# Mutating a helical minibinder against a Streptomyces acyl carrier protein

The target is an acyl carrier protein from an unclassified Streptomyces, possibly one domain of a longer protein, and the starting design is a 91-residue minibinder. Nothing here is measured in the lab: all structures and effects on binding are model predictions.

Target sequence: MDTIDPTDSLAVVAAAIAGEVEIATAELDLDCPIRSIPGLESVKLLRAIAEIERVRSVAIPDDFLFEAETARELAGLIEGLPKESS

Starting design: NPRYPIYPPDSQAYRNLAFAVAIGVRTVGRIARRRGSRRFARLARRALRALEERAPSEELERLFDELMEIVARHAGFRLEDVRRRMAAADQ

Predicted structure:
């Protein structure tokens, strides 16, 4: 169930966050405020962001983290980012 | 009775403060690496440790104050605006 398309920003964001709070990705509410997700403490959010950056090969600007309210919004912002060069 | 408000760790006020501190940790850590600043790196590590240990809100408020000055000066946004926006969204 955890096979994801690494180019699908929403799938990657959802999987990273769900993994930190130890729920199935399908159970994550993509439309509630990220700060309201049960168990998603600030350290877990930092780890999820690092995993998203790794899988998507992007550098997420710090201001995206307060501009986006929901996981869906965050994925939308990330989709517009250029991939980092190796 | 501390000078800073005390928020229980399971309160929305605590969670909002912790998220703002976490954004500050990321931002100041990036600035520290870019500038080679050991002082900013130590602050970011202290703040990260405080988040991991679920430090009392008074400690997080002090760290927030230290982080927000650096973020405003070097990154062009204000952590207090982040907190205000989060508090407004909770309404």

The binder lays its first helix across the target. Phe19, Ala22 and Ile23 of that helix meet a largely hydrophobic surface that includes target Leu45, Leu46, Leu65 and Phe66. Further along, binder Arg26 forms salt bridges with target Glu53 and Asp62, and binder Thr27 and Arg30 also engage that aspartate.

Target Arg35 is held by binder Asn16, Phe19, Met86 and Asp90, while binder Phe77 and Val82 rest against target Phe66. On another side, binder Glu52 touches target Val43 and binder Arg54 pairs with target Glu41. Each round is compared with the working design, the best one found up to that point.

## Round 1: R30D

R30D, in the binder's first helix, is computed to be neutral. Arg30 forms a salt bridge with target Asp62, and aspartate replaces that attraction with a nearby like charge. Meanwhile, binder Arg15 gains hydrogen bonds to the backbone of target Ile37 and Leu40, which may offset the expected penalty. The working design keeps Arg30.

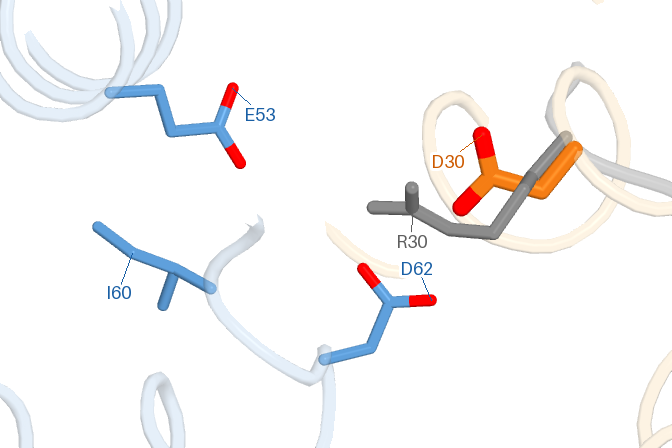
R30D near target Glu53, Ile60 and Asp62, with the old side chain in gray, the new one in orange and target residues in blue. In every panel, a dashed line is a polar contact in that particular model; some don't hold up in repeat predictions, and the text doesn't count them.

## Round 2: N16W

Putting tryptophan at position 16 of the first helix is computed to be unfavorable. Asn16 hydrogen-bonds to target Arg35, whereas Trp16 lies against Arg35 and Phe66 without that bond. Binder Met86 and Asp90 also lose their hold on the arginine, so the bulky ring probably disrupts more than it adds. Asn16 stays.

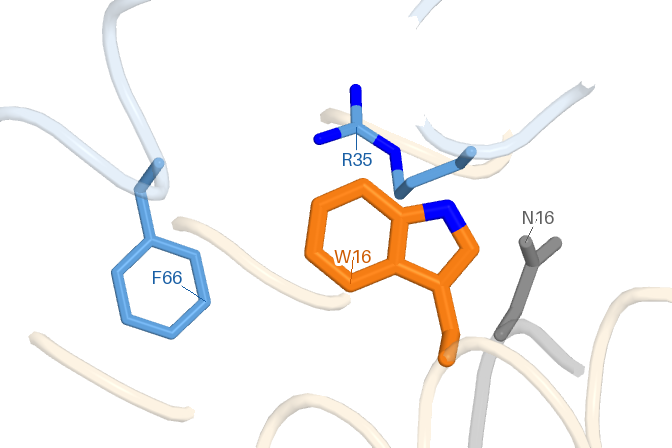
N16W beside target Arg35 and Phe66.

## Round 3: A41G

The computed effect of A41G is negligible. Neither alanine nor glycine at this position in the binder's second helix makes a lasting contact with the target. Glycine generally destabilizes helices, but no cost is evident here, and the mutation is not adopted.

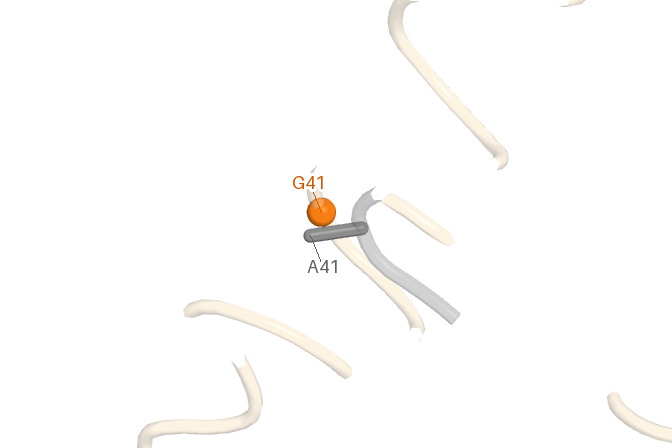
A41G, with no target residue near enough to be drawn.

## Round 4: F64H

F64H, in the third helix, is computed to make no real difference. Neither ring steadily touches the target, though contacts shift elsewhere. Binder Arg15 gains a hydrogen bond to the backbone of target Ile37, binder Asn16 loses its bond to target Arg35, and binder Phe77 leaves target Asp62 and Phe66. The working design is unchanged.

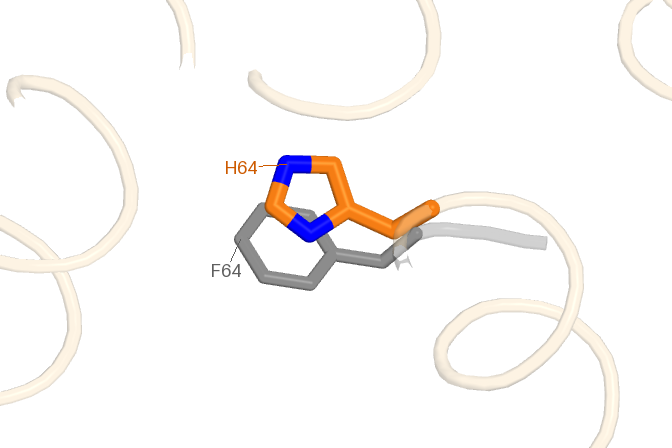
F64H, which has no target residue within drawing range.

## Round 5: F19M

Exchanging Phe19 for methionine in the first helix comes out neutral in the calculation. The phenylalanine sits against target Arg35, Ser42 and Leu45, and methionine keeps the last two. A flexible hydrophobic chain apparently fills enough of this site to stand in for the ring. With no gain, Phe19 remains.

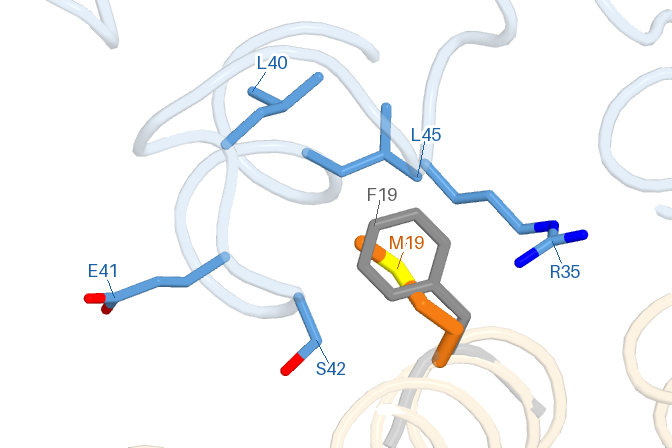
F19M among target Arg35, Leu40, Glu41, Ser42 and Leu45.

## Round 6: R26M

R26M is computed to be unfavorable. In the first helix, Arg26 lays its chain along target Leu46 and Leu65, while its charged tip bridges target Glu53 and Asp62 and hydrogen-bonds to the Ile60 backbone. Methionine retains the hydrophobic contacts and adds target Ile49, but makes none of the polar ones.

Elsewhere, binder Arg15 gains a bond to the backbone of target Leu40, and binder Arg54 loses its salt bridge to target Glu41. The missing charge at 26 is the likeliest cause of the decline, and the mutation is dropped.

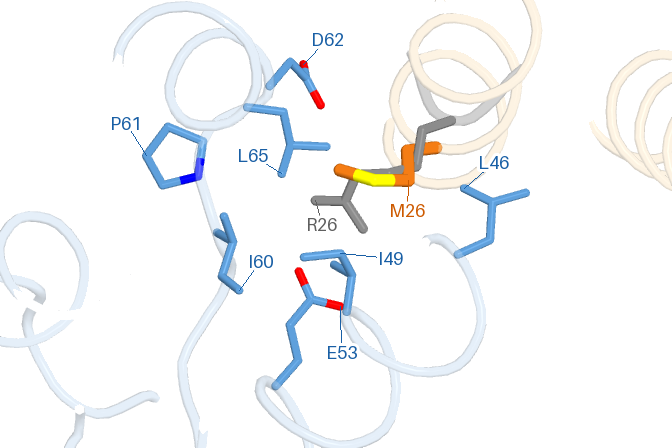
R26M with target Leu46, Ile49, Glu53, Ile60, Pro61, Asp62 and Leu65.

## Round 7: A22S

Serine in place of Ala22, also in the first helix, has an unfavorable computed effect. Both residues touch target Leu46, but serine brings a hydroxyl to a nonpolar neighbor, which probably suits it less well.

The surrounding packing also shifts. Binder Phe19 trades target Ser42 for Leu65 and Phe66, binder Met86 reaches target Phe66, and binder Phe77 loses target Asp62. Ala22 is retained.

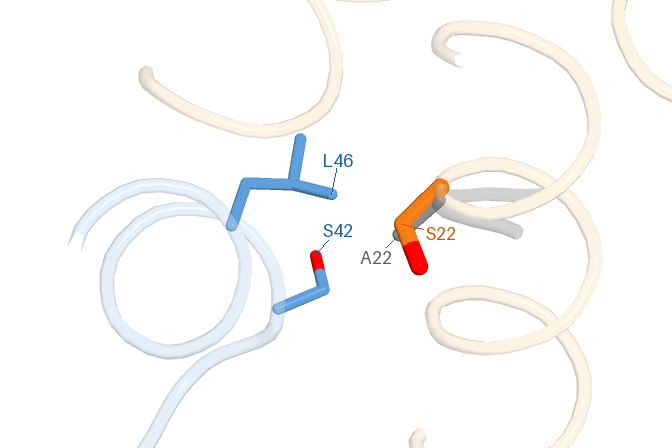
A22S next to target Ser42 and Leu46.

## Round 8: R26A

Cutting Arg26 back to alanine is computed to be unfavorable. Both salt bridges and the backbone hydrogen bond disappear, and the methyl group only grazes target Leu46. New bonds from binder Arg15 to the backbone of target Ile37 and Leu40, and a contact between binder Ala22 and target Ser42, do not make up for it. As with methionine, the inference is that this acidic site wants a positive charge, so Arg26 stays.

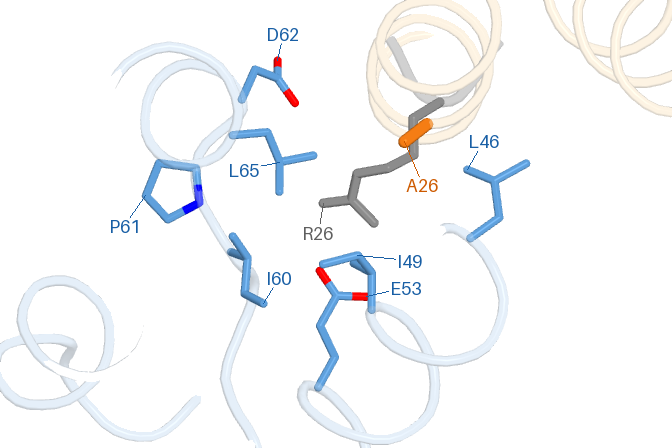
R26A facing target Leu46, Ile49, Glu53, Ile60, Pro61, Asp62 and Leu65.

## Round 9: L51Y

For L51Y, in the second helix, the computed outcome is strongly unfavorable. Leu51 only brushes target Ser42 and Val43, yet with tyrosine there the complex can no longer be modelled reliably. The larger ring may crowd the target or disturb the binder's own packing, but without a dependable structure the cause stays open. The mutation is discarded.

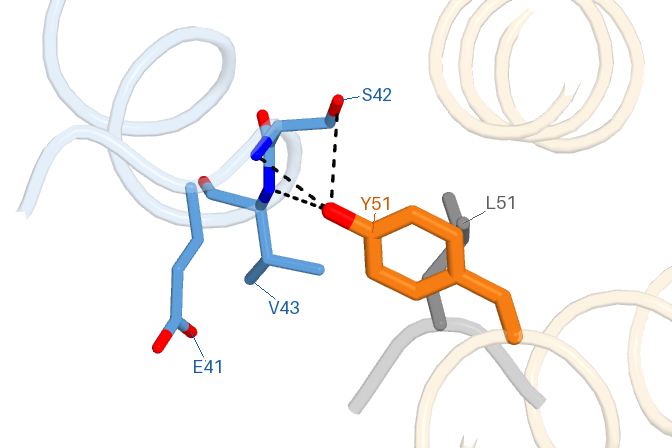
L51Y near target Glu41, Ser42 and Val43.

## Round 10: R30Q

R30Q is computed to be unfavorable. Glutamine gives up the salt bridge to target Asp62 and finds no regular partner. That loss alone cannot explain the result, since aspartate also breaks the bridge and is tolerated. The Arg15 bonds that accompany aspartate do not appear here, which may account for the difference. The working design again keeps Arg30.

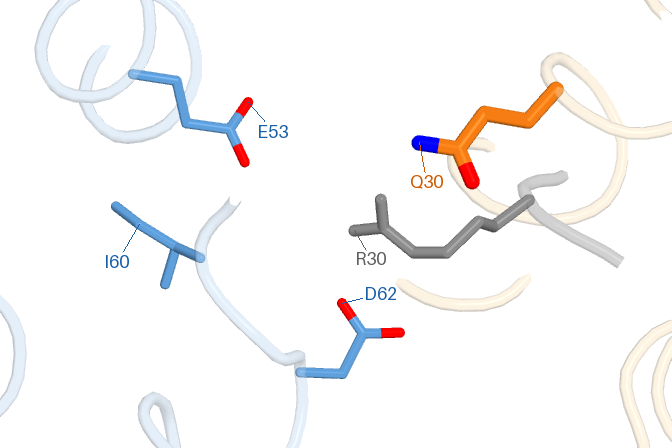
R30Q near target Glu53, Ile60 and Asp62.

## Round 11: F19W

Enlarging Phe19 to tryptophan is computed to be favorable. The new ring keeps target Arg35 and Leu45 and exchanges Ser42 for the more hydrophobic Ile34. Binder Arg15 also gains a hydrogen bond to the backbone of target Leu40. Since methionine merely matches phenylalanine, the benefit plausibly comes from the broader indole reaching more nonpolar surface. F19W enters the working design.

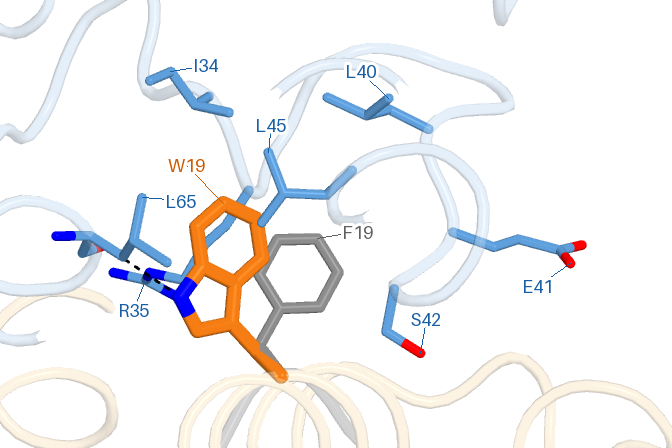
F19W among target Ile34, Arg35, Leu40, Glu41, Ser42, Leu45 and Leu65.

## Round 12: F77Y

F77Y, in the loop before the binder's fourth helix, gives a favorable computed result. Phe77 touches target Asp62 and Phe66, while tyrosine keeps only Phe66, and the backbone of binder Met86 gains a hydrogen bond to target Arg35. The added hydroxyl has no evident target partner, so the benefit may be indirect, perhaps through how the fourth helix settles. Tyr77 is carried forward.

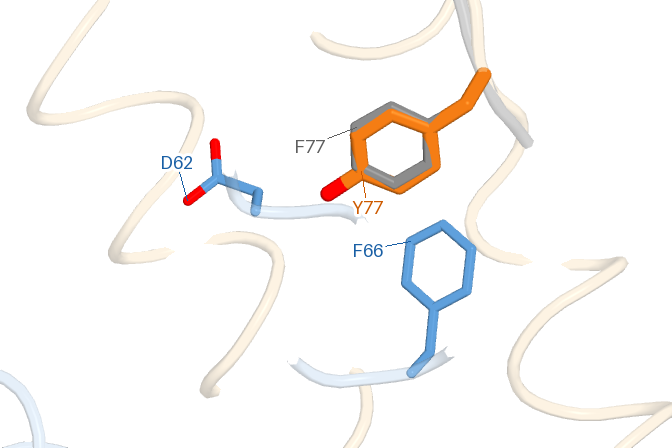
F77Y beside target Asp62 and Phe66.

## Round 13: M86F

In the fourth helix, M86F is computed to be favorable. Met86 rests on target Arg35 and hydrogen-bonds to it through its backbone. Phenylalanine preserves both interactions and also reaches target Phe66. A flat ring suits both an arginine and an aromatic neighbor, and spanning the two probably explains the gain. The working design takes Phe86.

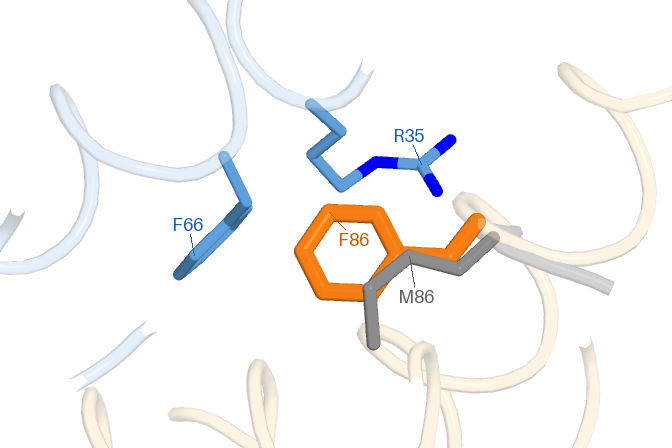
M86F with target Arg35 and Phe66.

## Round 14: A20V, F40H and F64H

Together, A20V, F40H and F64H are computed to be favorable. They lie in the first, second and third helices respectively, and none contacts the target consistently before or after. Binder Arg30 gains a hydrogen bond to the backbone of target Ile60, while binder Phe86 loses its backbone bond to target Arg35.

These contacts do not clearly explain the gain. F64H alone is neutral in an earlier background and the other two are not tested singly, so no one mutation can be credited. All three are carried forward.

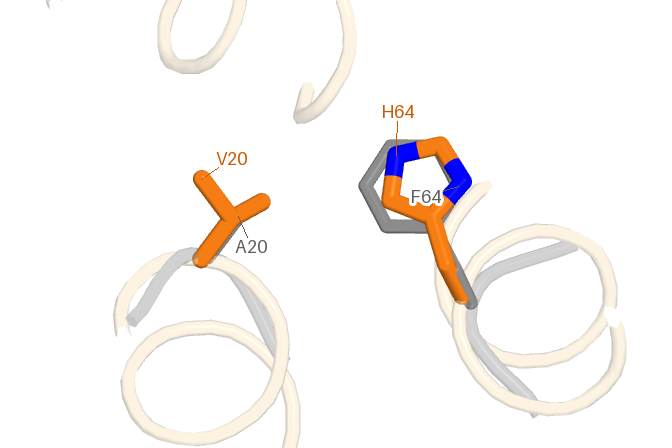
A20V and F64H, with no target residue close enough to show.

## Round 15: F86W

Going from phenylalanine to tryptophan at position 86 is computed to be unfavorable. Both rings contact target Arg35 and Phe66, and binder Trp19 even gains a hydrogen bond to the backbone of target Leu40. The contacts offer no clear reason, though the larger indole may fit the space less comfortably. Phe86 stays.

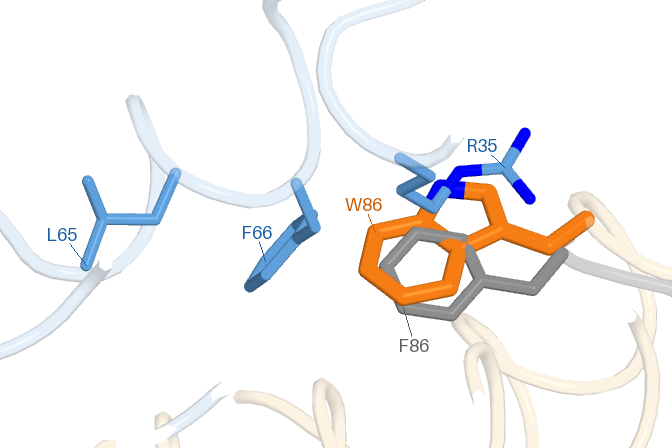
F86W near target Arg35, Leu65 and Phe66.

## Round 16: V82W

V82W, in the fourth helix, proves unfavorable in the calculation. Valine touches target Phe66, and tryptophan extends to Glu67 as well. Binder Arg15, Ile23 and Arg26 also pick up packing against target Arg35, Asp62 and Leu65 respectively. More contact evidently need not mean a better fit, and the bulk may strain the arrangement around target Phe66. Val82 is kept.

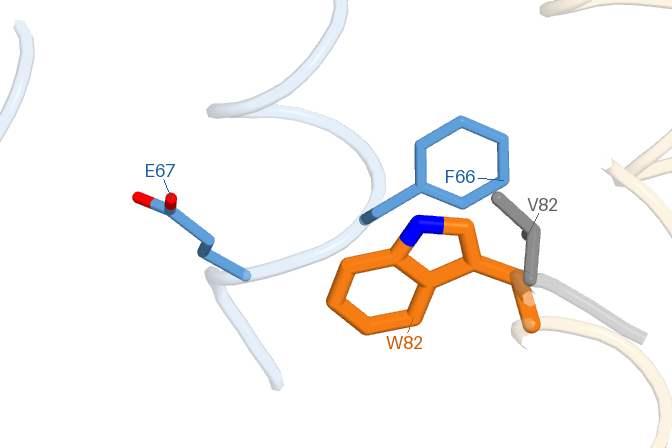
V82W beside target Phe66 and Glu67.

## Round 17: R26K

The computed effect of R26K is neutral. Lysine reproduces the salt bridges to target Glu53 and Asp62 and the bond to the Ile60 backbone, and its chain lies along target Ile49 and Leu65. Binder Thr27 adds packing against target Asp62, while binder Arg15 loses its bond to the backbone of target Ile37.

Set beside methionine and alanine, this suggests that a positive charge on a long chain is what matters here. Arg26 remains, as lysine offers no advantage.

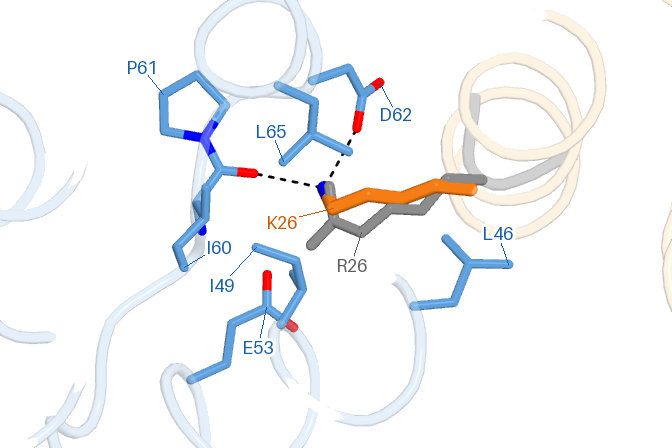
R26K with target Leu46, Ile49, Glu53, Ile60, Pro61, Asp62 and Leu65.

## Round 18: T27I

T27I, in the first helix, is computed to be unfavorable. Threonine hydrogen-bonds to target Asp62, whereas isoleucine can only press a nonpolar group against it, probably leaving the carboxylate less well satisfied. Binder Arg30 also loses its bond to the backbone of target Ile60, and a new contact between binder Tyr77 and target Asp63 does not compensate. Thr27 stays.

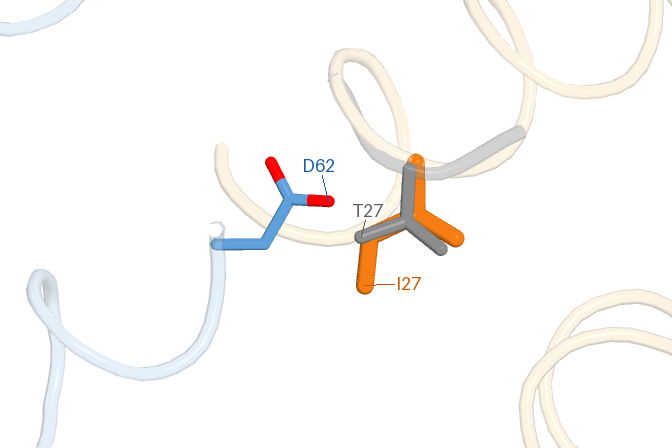
T27I next to target Asp62.

## Round 19: E52D

Shortening Glu52 to aspartate in the second helix is computed to change little. Glutamate leans on target Val43, which aspartate scarcely reaches. Binder Arg15 gains contact with target Arg35, and binder Arg30 loses its bond to the backbone of target Ile60. The valine contact appears to matter little, and the mutation is not adopted.

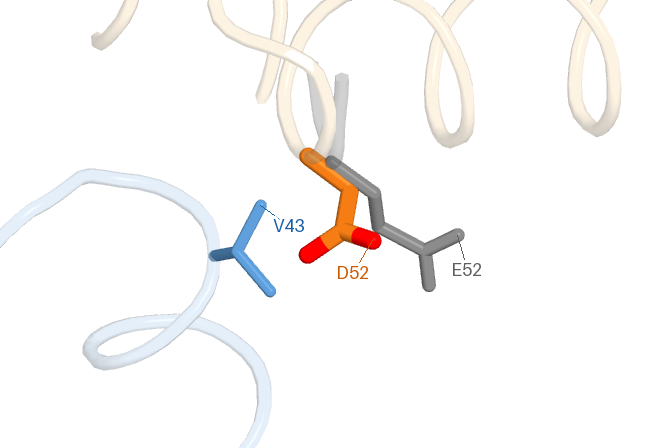
E52D near target Val43.

## The final design

The best design is the working design from round 14, carrying F19W, A20V, F40H, F64H, F77Y and M86F. It is computed to be far more favorable than the start, and its interface is predicted with confidence.

Final design: NPRYPIYPPDSQAYRNLAWVVAIGVRTVGRIARRRGSRRHARLARRALRALEERAPSEELERLHDELMEIVARHAGYRLEDVRRRFAAADQ

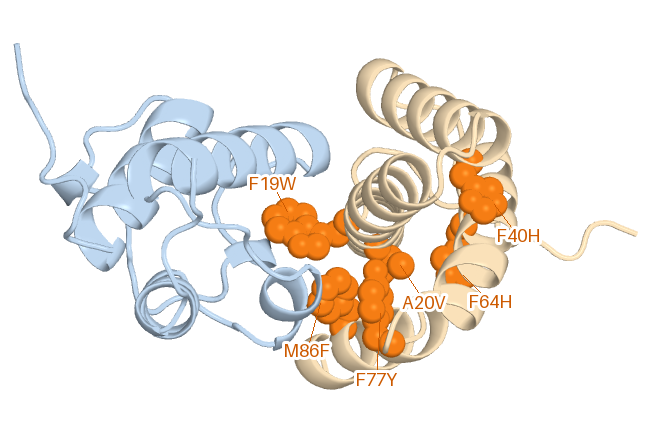
The final complex, with the target in pale blue, the binder in pale orange and the side chains that differ from the start as orange spheres.

## What this target wants from a binder

The predictions favor a helix that covers the target's hydrophobic surface, with tryptophan at binder position 19 against target Ile34, Arg35, Leu40, Ser42 and Leu45. Alanine is preferred to serine at 22, beside target Leu46, and binder Ile23 covers target Leu65 and Phe66. Around target Phe66, the favored binder residues are tyrosine at 77, valine at 82 and phenylalanine at 86.

At target Glu53 and Asp62, the predictions favor arginine or lysine at binder position 26 and a hydrogen-bonding threonine at 27. Binder Arg30 adds a salt bridge, although its charge does not appear essential. Binder Asn16 and Asp90 supply polar partners for target Arg35, and binder Arg15 bonds to the nearby target backbone.

The changes predicted to weaken binding include an uncharged residue at 26, isoleucine at 27, glutamine at 30, and tryptophan at 16, 82 or 86. Above all, the predictions argue against tyrosine at 51. Of the positions given tryptophan, only 19 is computed to benefit, so added bulk has to be matched to the site.